# Designing an antibody against the helical face of HPr

The binder covers a mostly helical patch on an HPr family phosphocarrier protein from a Lachnospiraceae bacterium. Two helical stretches present nonpolar side chains, bordered by polar residues, a short loop and neighbouring strands.

Target sequence: MLKKTVTIGMANGLDANEIAVLVQKSCKYSASVHLQIGTKKVNAKSIMGMLNICEAKGTEITLICDGSDEEKALNDIAAYIESGK

Starting antibody Fv: VH: EVKLVESGGGLVAPGGSLKLSCAASGFNVSKYLMSWVRQTPEKRLEWVAYIFNSEAFTYYPDTVKGRFTISRDNAKNTLYLQMSSLKSEDTAIYYCIRITYNGDYWGQGTTLTVSS VL: DVLMTQTPLSLPVSLGDQASISCRSSQTSSDDDVDDEIEWYLQKPGQSPKLLIYRVSERASGVPDRFSGSGSGTDFTLKISRVEAEDLGVYYCFQELDLNPTFGGGTKLEIK

Modelled complex:
Amino acid sequence: MLKKTVTIGMANGLDANEIAVLVQKSCKYSASVHLQIGTKKVNAKSIMGMLNICEAKGTEITLICDGSDEEKALNDIAAYIESGK
Amino acid sequence: EVKLVESGGGLVAPGGSLKLSCAASGFNVSKYLMSWVRQTPEKRLEWVAYIFNSEAFTYYPDTVKGRFTISRDNAKNTLYLQMSSLKSEDTAIYYCIRITYNGDYWGQGTTLTVSS
Amino acid sequence: DVLMTQTPLSLPVSLGDQASISCRSSQTSSDDDVDDEIEWYLQKPGQSPKLLIYRVSERASGVPDRFSGSGSGTDFTLKISRVEAEDLGVYYCFQELDLNPTFGGGTKLEIK
Repeated sequence: MLKKTVTIGMANGLDANEIAVLVQKSCKYSASVHLQIGTKKVNAKSIMGMLNICEAKGTEITLICDGSDEEKALNDIAAYIESGK
Repeated sequence: EVKLVESGGGLVAPGGSLKLSCAASGFNVSKYLMSWVRQTPEKRLEWVAYIFNSEAFTYYPDTVKGRFTISRDNAKNTLYLQMSSLKSEDTAIYYCIRITYNGDYWGQGTTLTVSS
Repeated sequence: DVLMTQTPLSLPVSLGDQASISCRSSQTSSDDDVDDEIEWYLQKPGQSPKLLIYRVSERASGVPDRFSGSGSGTDFTLKISRVEAEDLGVYYCFQELDLNPTFGGGTKLEIK
């Protein structure tokens, strides 16, 4: 299991379009992928779960990846959250 | 008041095509995750398409991928399902849905029958 | 592919009874309960389905508190503490995970 604190760098934050991309990226990995803000933790492979998070640019969140490809997942998803690319 | 009204269902021969429409009122289709779900004669519910706020993000199950296309016309506030290469297994009531994390709205449905 | 198995297929009850409907997912989201994105729907005769419960246990707007959802991992339950005539119909569970939304096969709640 790997954890990393990331700062949302996307101009619109985690809006519906950014959530769609994040879920699609997360689903490419066998590792579990979660985002946590305070007590709220959601599955990044679920559109319904991610729609429950609506956070602006500059918000710090914890990315949690656990599985055989956890390092690749963490690096790819963290880069996306931090840059929107 | 949120309202979704499906139309365009009918009887089609196998291999045929049909386009369903869903007229929305009380909200903008461009701002919500929209979906089509079908209910078979056996009463099973099956997801057939998602479309996100950006039309670049559409998703389909393998059973309909390549045959069905979800789209919308934001100016007409209308969601569409273009269906082709229809099979008897596609016979169902088709529901248009607006989705949020804590609720959804379903239309009343429109019926497609695929039969020779 | 995710498979959602509902039991029972038919649940005959008397008005005022407690009812319990089970749903089992072939795909676990994780060992953590916060991953469970289970929804429950009721389809009354002649109507489209309506959301009752989201996120395993949260009641949708306007849903009476006699409805409760619970469960974790692969096993989930909808309970109705005192069945009323308006509760009759077909209940469906639903899970959306890995871009793969899946409905259960349905449970018909009907009068004995």

All structures and binding outcomes here are computed, not measured. Numbering runs sequentially along each chain. Binder residues are marked VH or VL, and unmarked residues belong to the target.

At the start, CDR-H2 lies against N17, A20, V21 and I47, CDR-H3 meets M48, L51 and N52, and CDR-L3 follows the stretch from K45 to M48. Each variant is built on, and compared with, the working design, meaning the best so far.

## CDR-L3 and the loop at K45

Should the binder carry S to K at VH position 54, D to G at VL position 98 and L to I at VL position 99, its predicted affinity will fall. The original residues make backbone hydrogen bonds to N17 and K45 and rest against V23, C27 and I47. The variant cannot be placed reliably, so contacts cannot explain the loss.

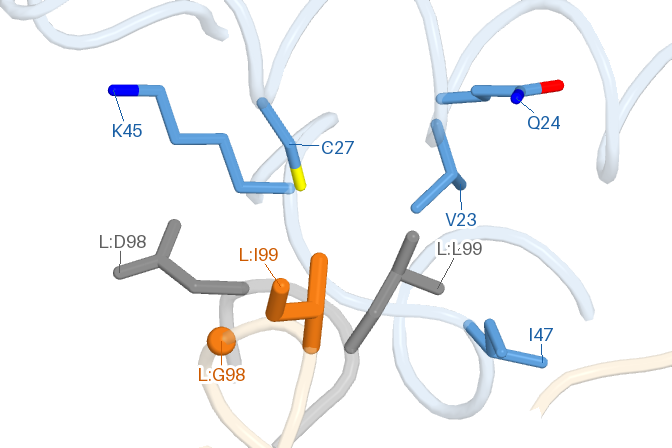
VL L to I at position 99 and D to G at position 98, overlaid on the earlier pose near V23, C27, K45 and I47, with old side chains gray, new ones orange and target residues blue. These views use one predicted model apiece and draw its polar contacts as dashes; the text counts only contacts that most of the models share.

Should D to E at VL position 35 and E to G at VL position 96 be made, recognition is expected to deteriorate. VL position 35 has no stable contact either way. VL E96, however, hydrogen-bonds to S46 and the backbone of I47 and M48, which glycine only grazes. A carboxylate suits the exposed backbone amides at the start of a helix, so its removal is the likely cost.

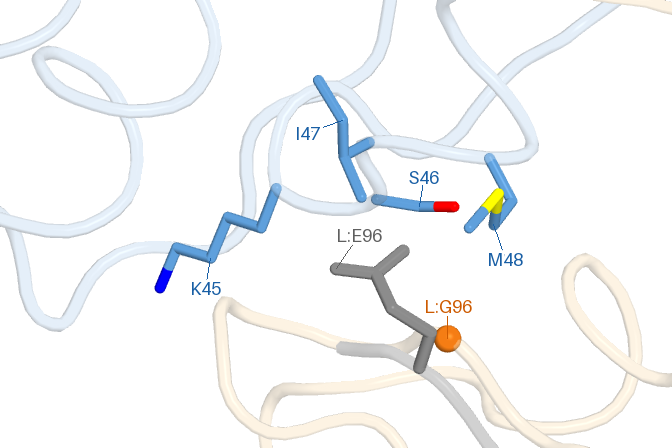
VL E to G at position 96, beside S46, I47 and M48.

The variant with N to G at VH position 53 and D to E at VL position 98 behaves, in prediction, as an improved binder. Neither new residue makes much contact, and the backbone bond to K45 is lost. The benefit may be indirect: VH F52 now reaches A16 and L51, and VH S54 adds a hydrogen bond to N17. Both mutations enter the working design.

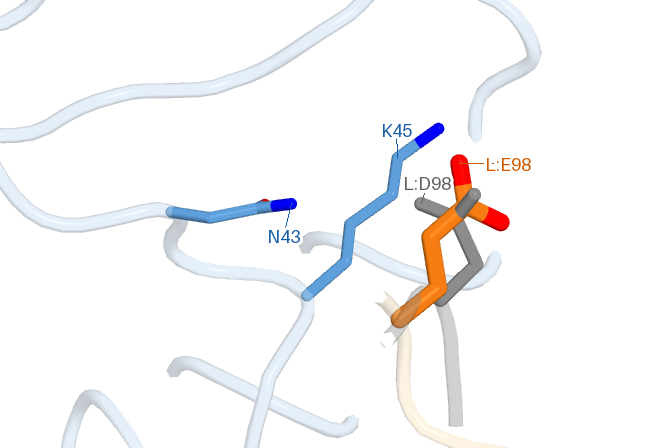
VL D to E at position 98 near N43 and K45, with the old binder overlaid on the new pose.

## CDR-H3 and the light-chain loops

After Y to S at VH position 101, E to D at VL position 39 and L to V at VL position 99, modelled binding is much weaker. All three side chains shrink, loosening contact with N52, M48, and C27 and I47, respectively. VH E55 also loses a backbone bond to N17.

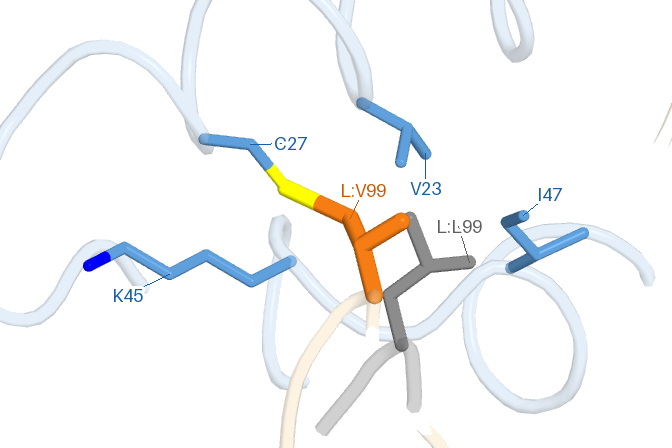
VL L to V at position 99, near C27, K45 and I47.

In this binder, Y to S at VH position 101, D to S at VL position 36 and L to T at VL position 99 together boost predicted binding. VH S101 meets L51 where tyrosine met N52. VL T99 gives up C27, keeps I47 and pairs its backbone with that of K45. VL S36 makes no stable contact, but VL D35 gains a backbone bond to K41, and VL E37 and VL R55 engage N52. All three mutations are kept. Since VH S101 also appears in the previous variant, its effect probably depends on its companions.

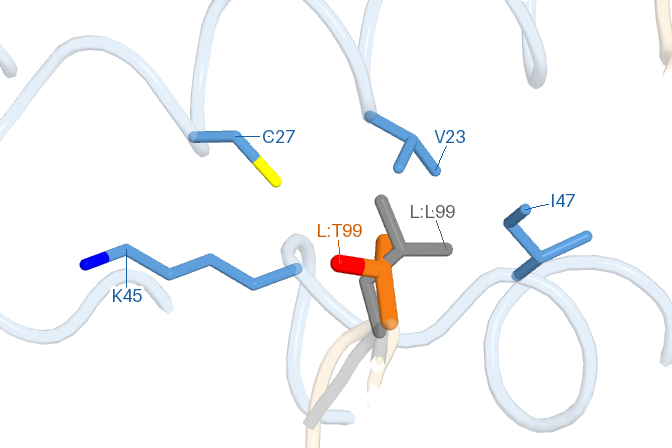
VL L to T at position 99, near C27, K45 and I47.

The variant with D to E at VL position 35 and P to W at VL position 101 underperforms the working design in computed binding. Tryptophan gains contact with M48, but VL position 35 loses its bond to K41, VL E37 its bond to N52, and VL T99 its contact with I47. The losses apparently outweigh the added packing.

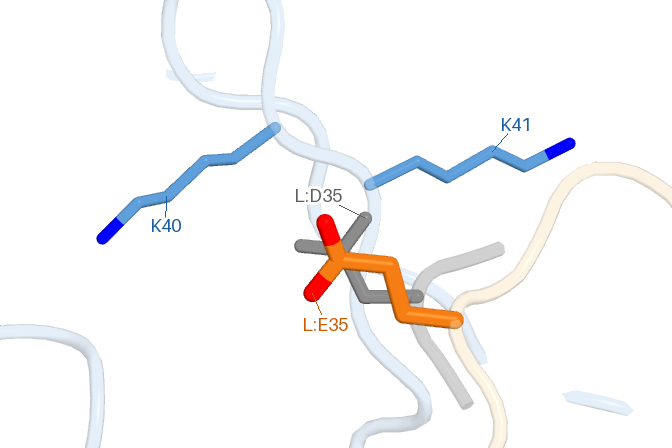
VL D to E at position 35, beside K40 and K41.

## Around I47 and M48

Should the binder carry S to Q at VH position 54 and E to Y at VL position 96, its modelled affinity will drop. Glutamine keeps the backbone bond to N17 but lacks serine's side-chain bond. Tyrosine lies against M48 and G49 without replacing the glutamate side chain's bonds to S46 and the M48 backbone. Both sites trade hydrogen bonding for packing.

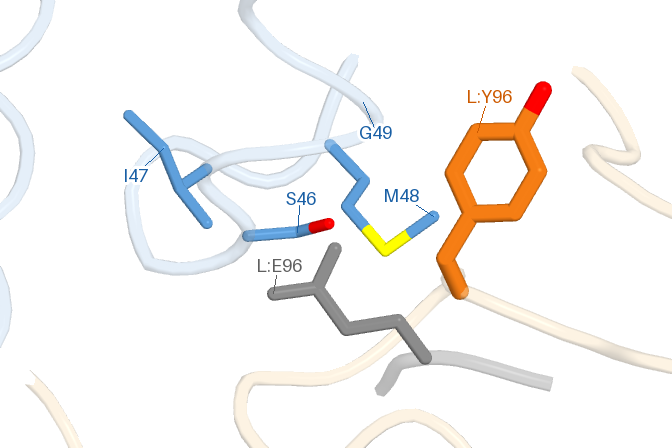
VL E to Y at position 96, beside S46, M48 and G49.

Should Y to P at VH position 59 and E to V at VL position 96 be made, predicted recognition will deteriorate sharply. Proline loses tyrosine's hydrogen bond to Q24 and its contact with I47, while valine has no polar side chain to offer S46. The binder shifts, and VH F57 leaves A20 and V21.

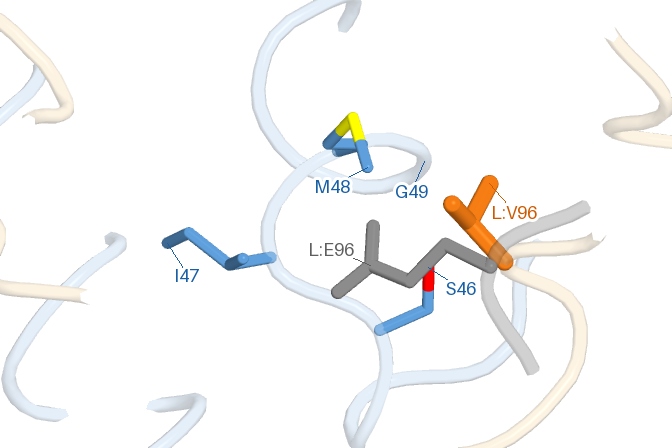
VL E to V at position 96, beside S46, I47 and M48.

## The nonpolar surface between the helices

The variant with F to I at VH position 52 and E to G at VL position 96 is modelled as a compromised binder. The phenylalanine ring spans A16, I19, A20, I47 and L51, whereas isoleucine reaches only A20 and I47. Glycine retains just a backbone bond to S46. Either change could account for the decline.

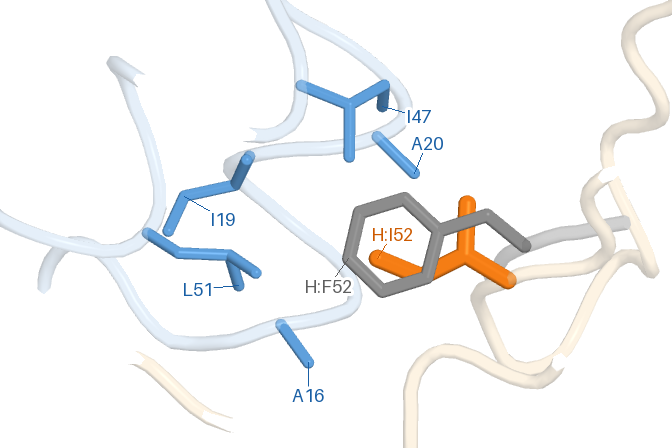
VH F to I at position 52, among A16, I19, A20, I47 and L51.

After F to Y at VH position 52, D to S at VL position 31 and V to E at VL position 34, predicted binding is weaker. Tyrosine loses I19 and A20, perhaps because its hydroxyl suits this nonpolar patch poorly. VL S31 replaces a salt bridge to K41 with a hydrogen bond, and VL E34 bonds to H34 but leaves K41.

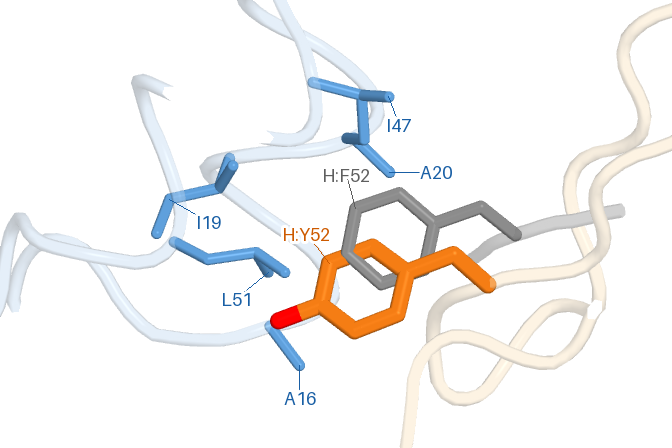
VH F to Y at position 52, among A16, I19, A20, I47 and L51.

In this binder, L to F at VH position 33 and E to Y at VL position 98 greatly reduce computed binding. VL position 98 still touches K45. The new phenylalanine adds A16 and I19 to leucine's contacts with I47 and L51, but the binder moves and VH F52 loses A16 and L51. The two rings may compete for one surface.

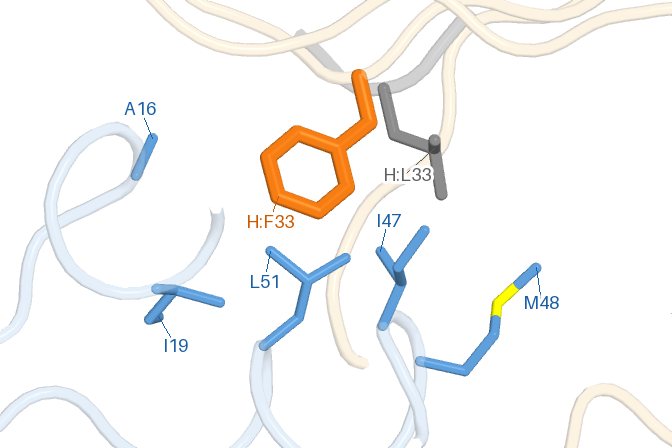
VH L to F at position 33, near A16, I19, I47 and L51.

The variant with Y to E at VH position 59, S to E at VH position 101 and F to Y at VL position 94 falls far below the working design in predicted binding. VH position 59 loses Q24 and I47, VH E101 only brushes L51, and VL Y94 eases away from M48. Placing two charges beside nonpolar residues is plausibly costly.

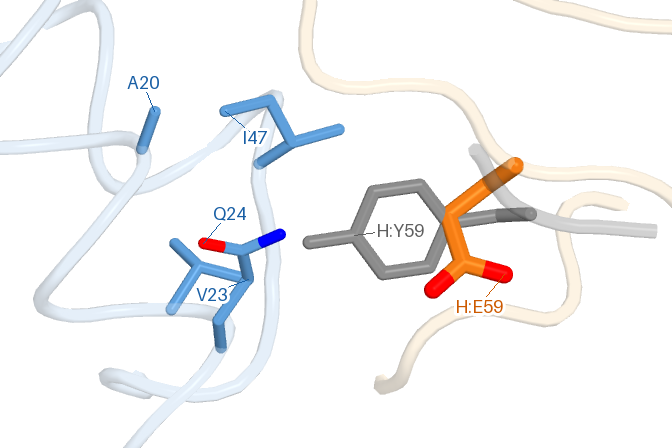
VH Y to E at position 59, near Q24 and I47.

Should the binder carry I to L at VH position 99, E to W at VL position 96 and E to P at VL position 98, its expected affinity will fall steeply. Packing against M48 and K45 survives, but the hydrogen bonds of VL E96 disappear. VH F52 and VH Y59 also lose contacts, suggesting a disturbance across the interface.

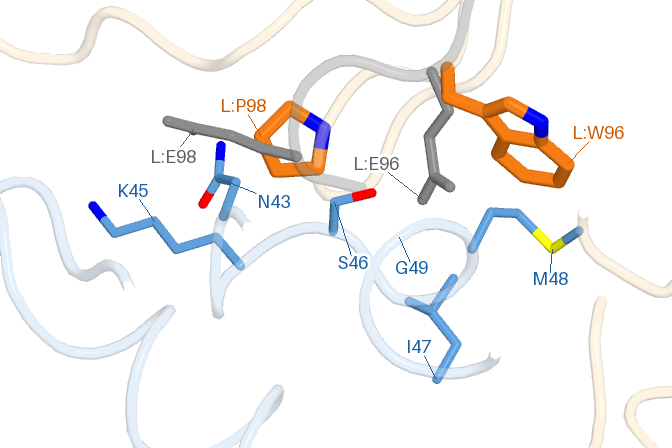
VL E to W at position 96 and E to P at position 98, near K45, S46 and M48.

Should L to W at VH position 33, G to W at VH position 53 and S to L at VL position 30 be made, recognition is predicted to deteriorate severely. VH L33 sits against I47 and L51, while the other two original residues only skim the target. Two tryptophans may overcrowd the site, but no reliable structure is available to confirm this.

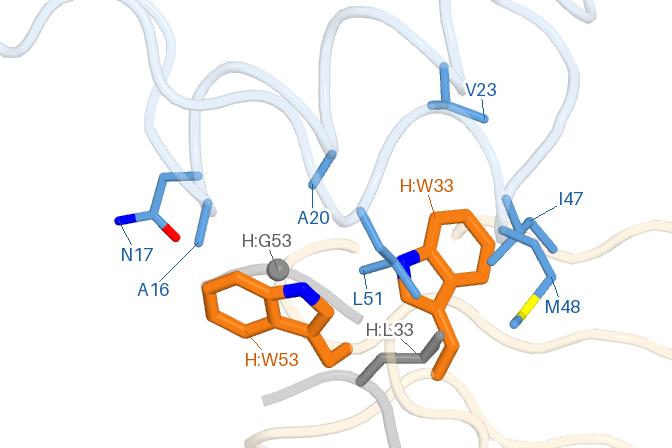
VH L to W at position 33 and G to W at position 53, near N17, A20, I47 and L51.

## CDR-H2 and the helix at N17

The variant with S to N at VH position 54 and G to S at VH position 103 behaves as an improved binder in the predictions. Asparagine keeps the backbone bond to N17 and exchanges serine's side-chain bond for packing. VH position 103 has no stable contact before or after, and VL D35 loses its backbone bond to K41. These contacts do not readily explain the gain. Both mutations join the working design.

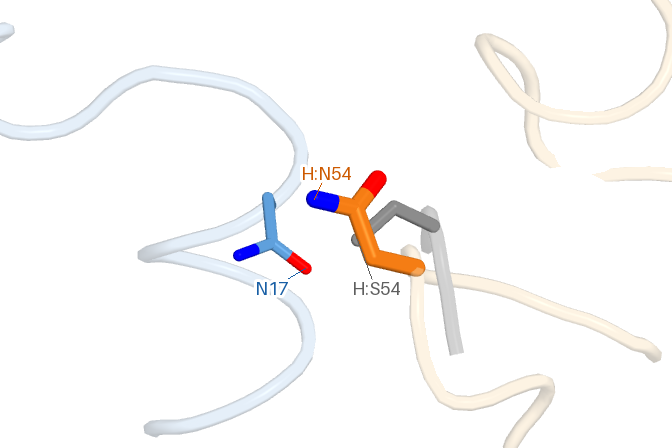
VH S to N at position 54, beside N17.

After A to D at VH position 56 and E to A at VL position 96, computed binding is much weaker. VH position 56 has no lasting contact in either form. Alanine still touches M48 but cannot make glutamate's side-chain bonds to S46 and the backbone of I47 and M48. VH Y59 also lets go of Q24 and I47.

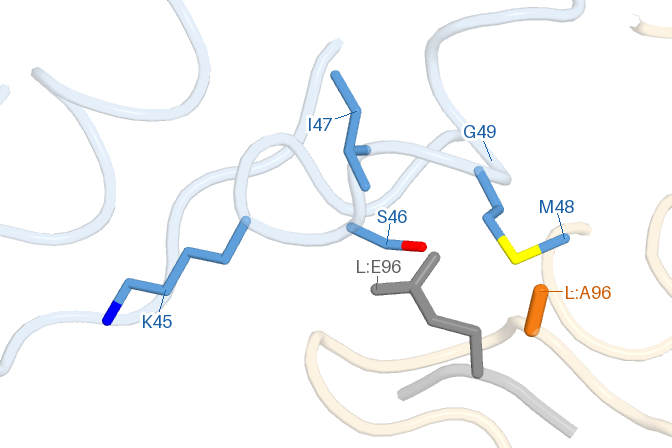
VL E to A at position 96, beside S46, I47 and M48.

In this binder, F to L at VH position 52 and D to E at VL position 35 reduce predicted binding. Of the surface the ring covers, leucine keeps only A20. VL E35 gains contact with K40 and a backbone bond to K41, apparently too little to compensate.

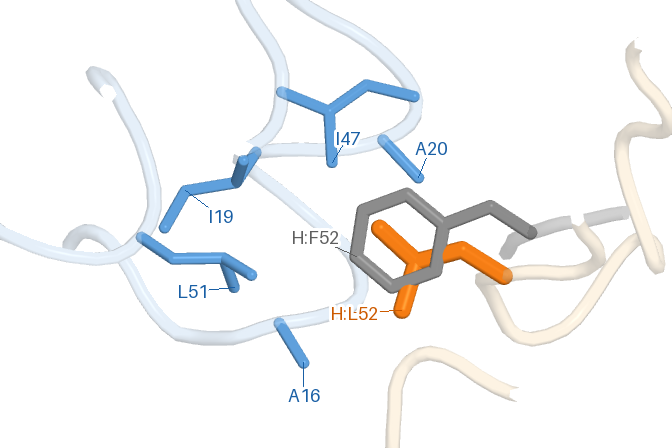
VH F to L at position 52, among A16, I19, A20, I47 and L51.

## The interface as a whole

The best design adds VH G53, N54, S101 and S103, together with VL S36, E98 and T99, and is predicted to bind far better than the starting Fv.

Final sequence: VH: EVKLVESGGGLVAPGGSLKLSCAASGFNVSKYLMSWVRQTPEKRLEWVAYIFGNEAFTYYPDTVKGRFTISRDNAKNTLYLQMSSLKSEDTAIYYCIRITSNSDYWGQGTTLTVSS VL: DVLMTQTPLSLPVSLGDQASISCRSSQTSSDDDVDSEIEWYLQKPGQSPKLLIYRVSERASGVPDRFSGSGSGTDFTLKISRVEAEDLGVYYCFQELETNPTFGGGTKLEIK

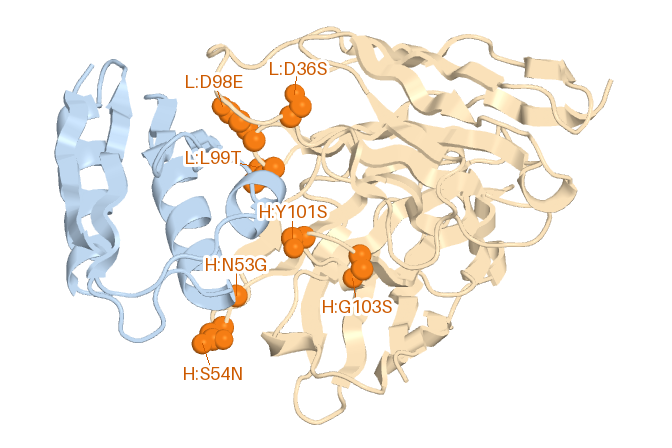
The final complex, with the target pale blue, the binder pale orange and side chains that differ from the start as orange spheres.

Every variant combines mutations, so preferences at single positions are inferences. At the nonpolar centre, the predictions favor phenylalanine at VH position 52 to bridge both helices, with the smaller VH L33 alongside and VH I99 against M48. The aromatic VH Y50, F57 and Y59 extend this cover, the last also bonding to Q24.

At the start of the I47 helix, they favor glutamate at VL position 96, and every variant replacing it is predicted to bind less well. Around the rim they favor polar partners: VH N54 at N17, VL D31 at K41, VL E37 at N52, and VL E98 and VL T99 at K45.

The predictions argue against bulky rings at VH position 33, replacing VH F52 or VH Y59, and adding packing at the expense of the hydrogen bonds around S46.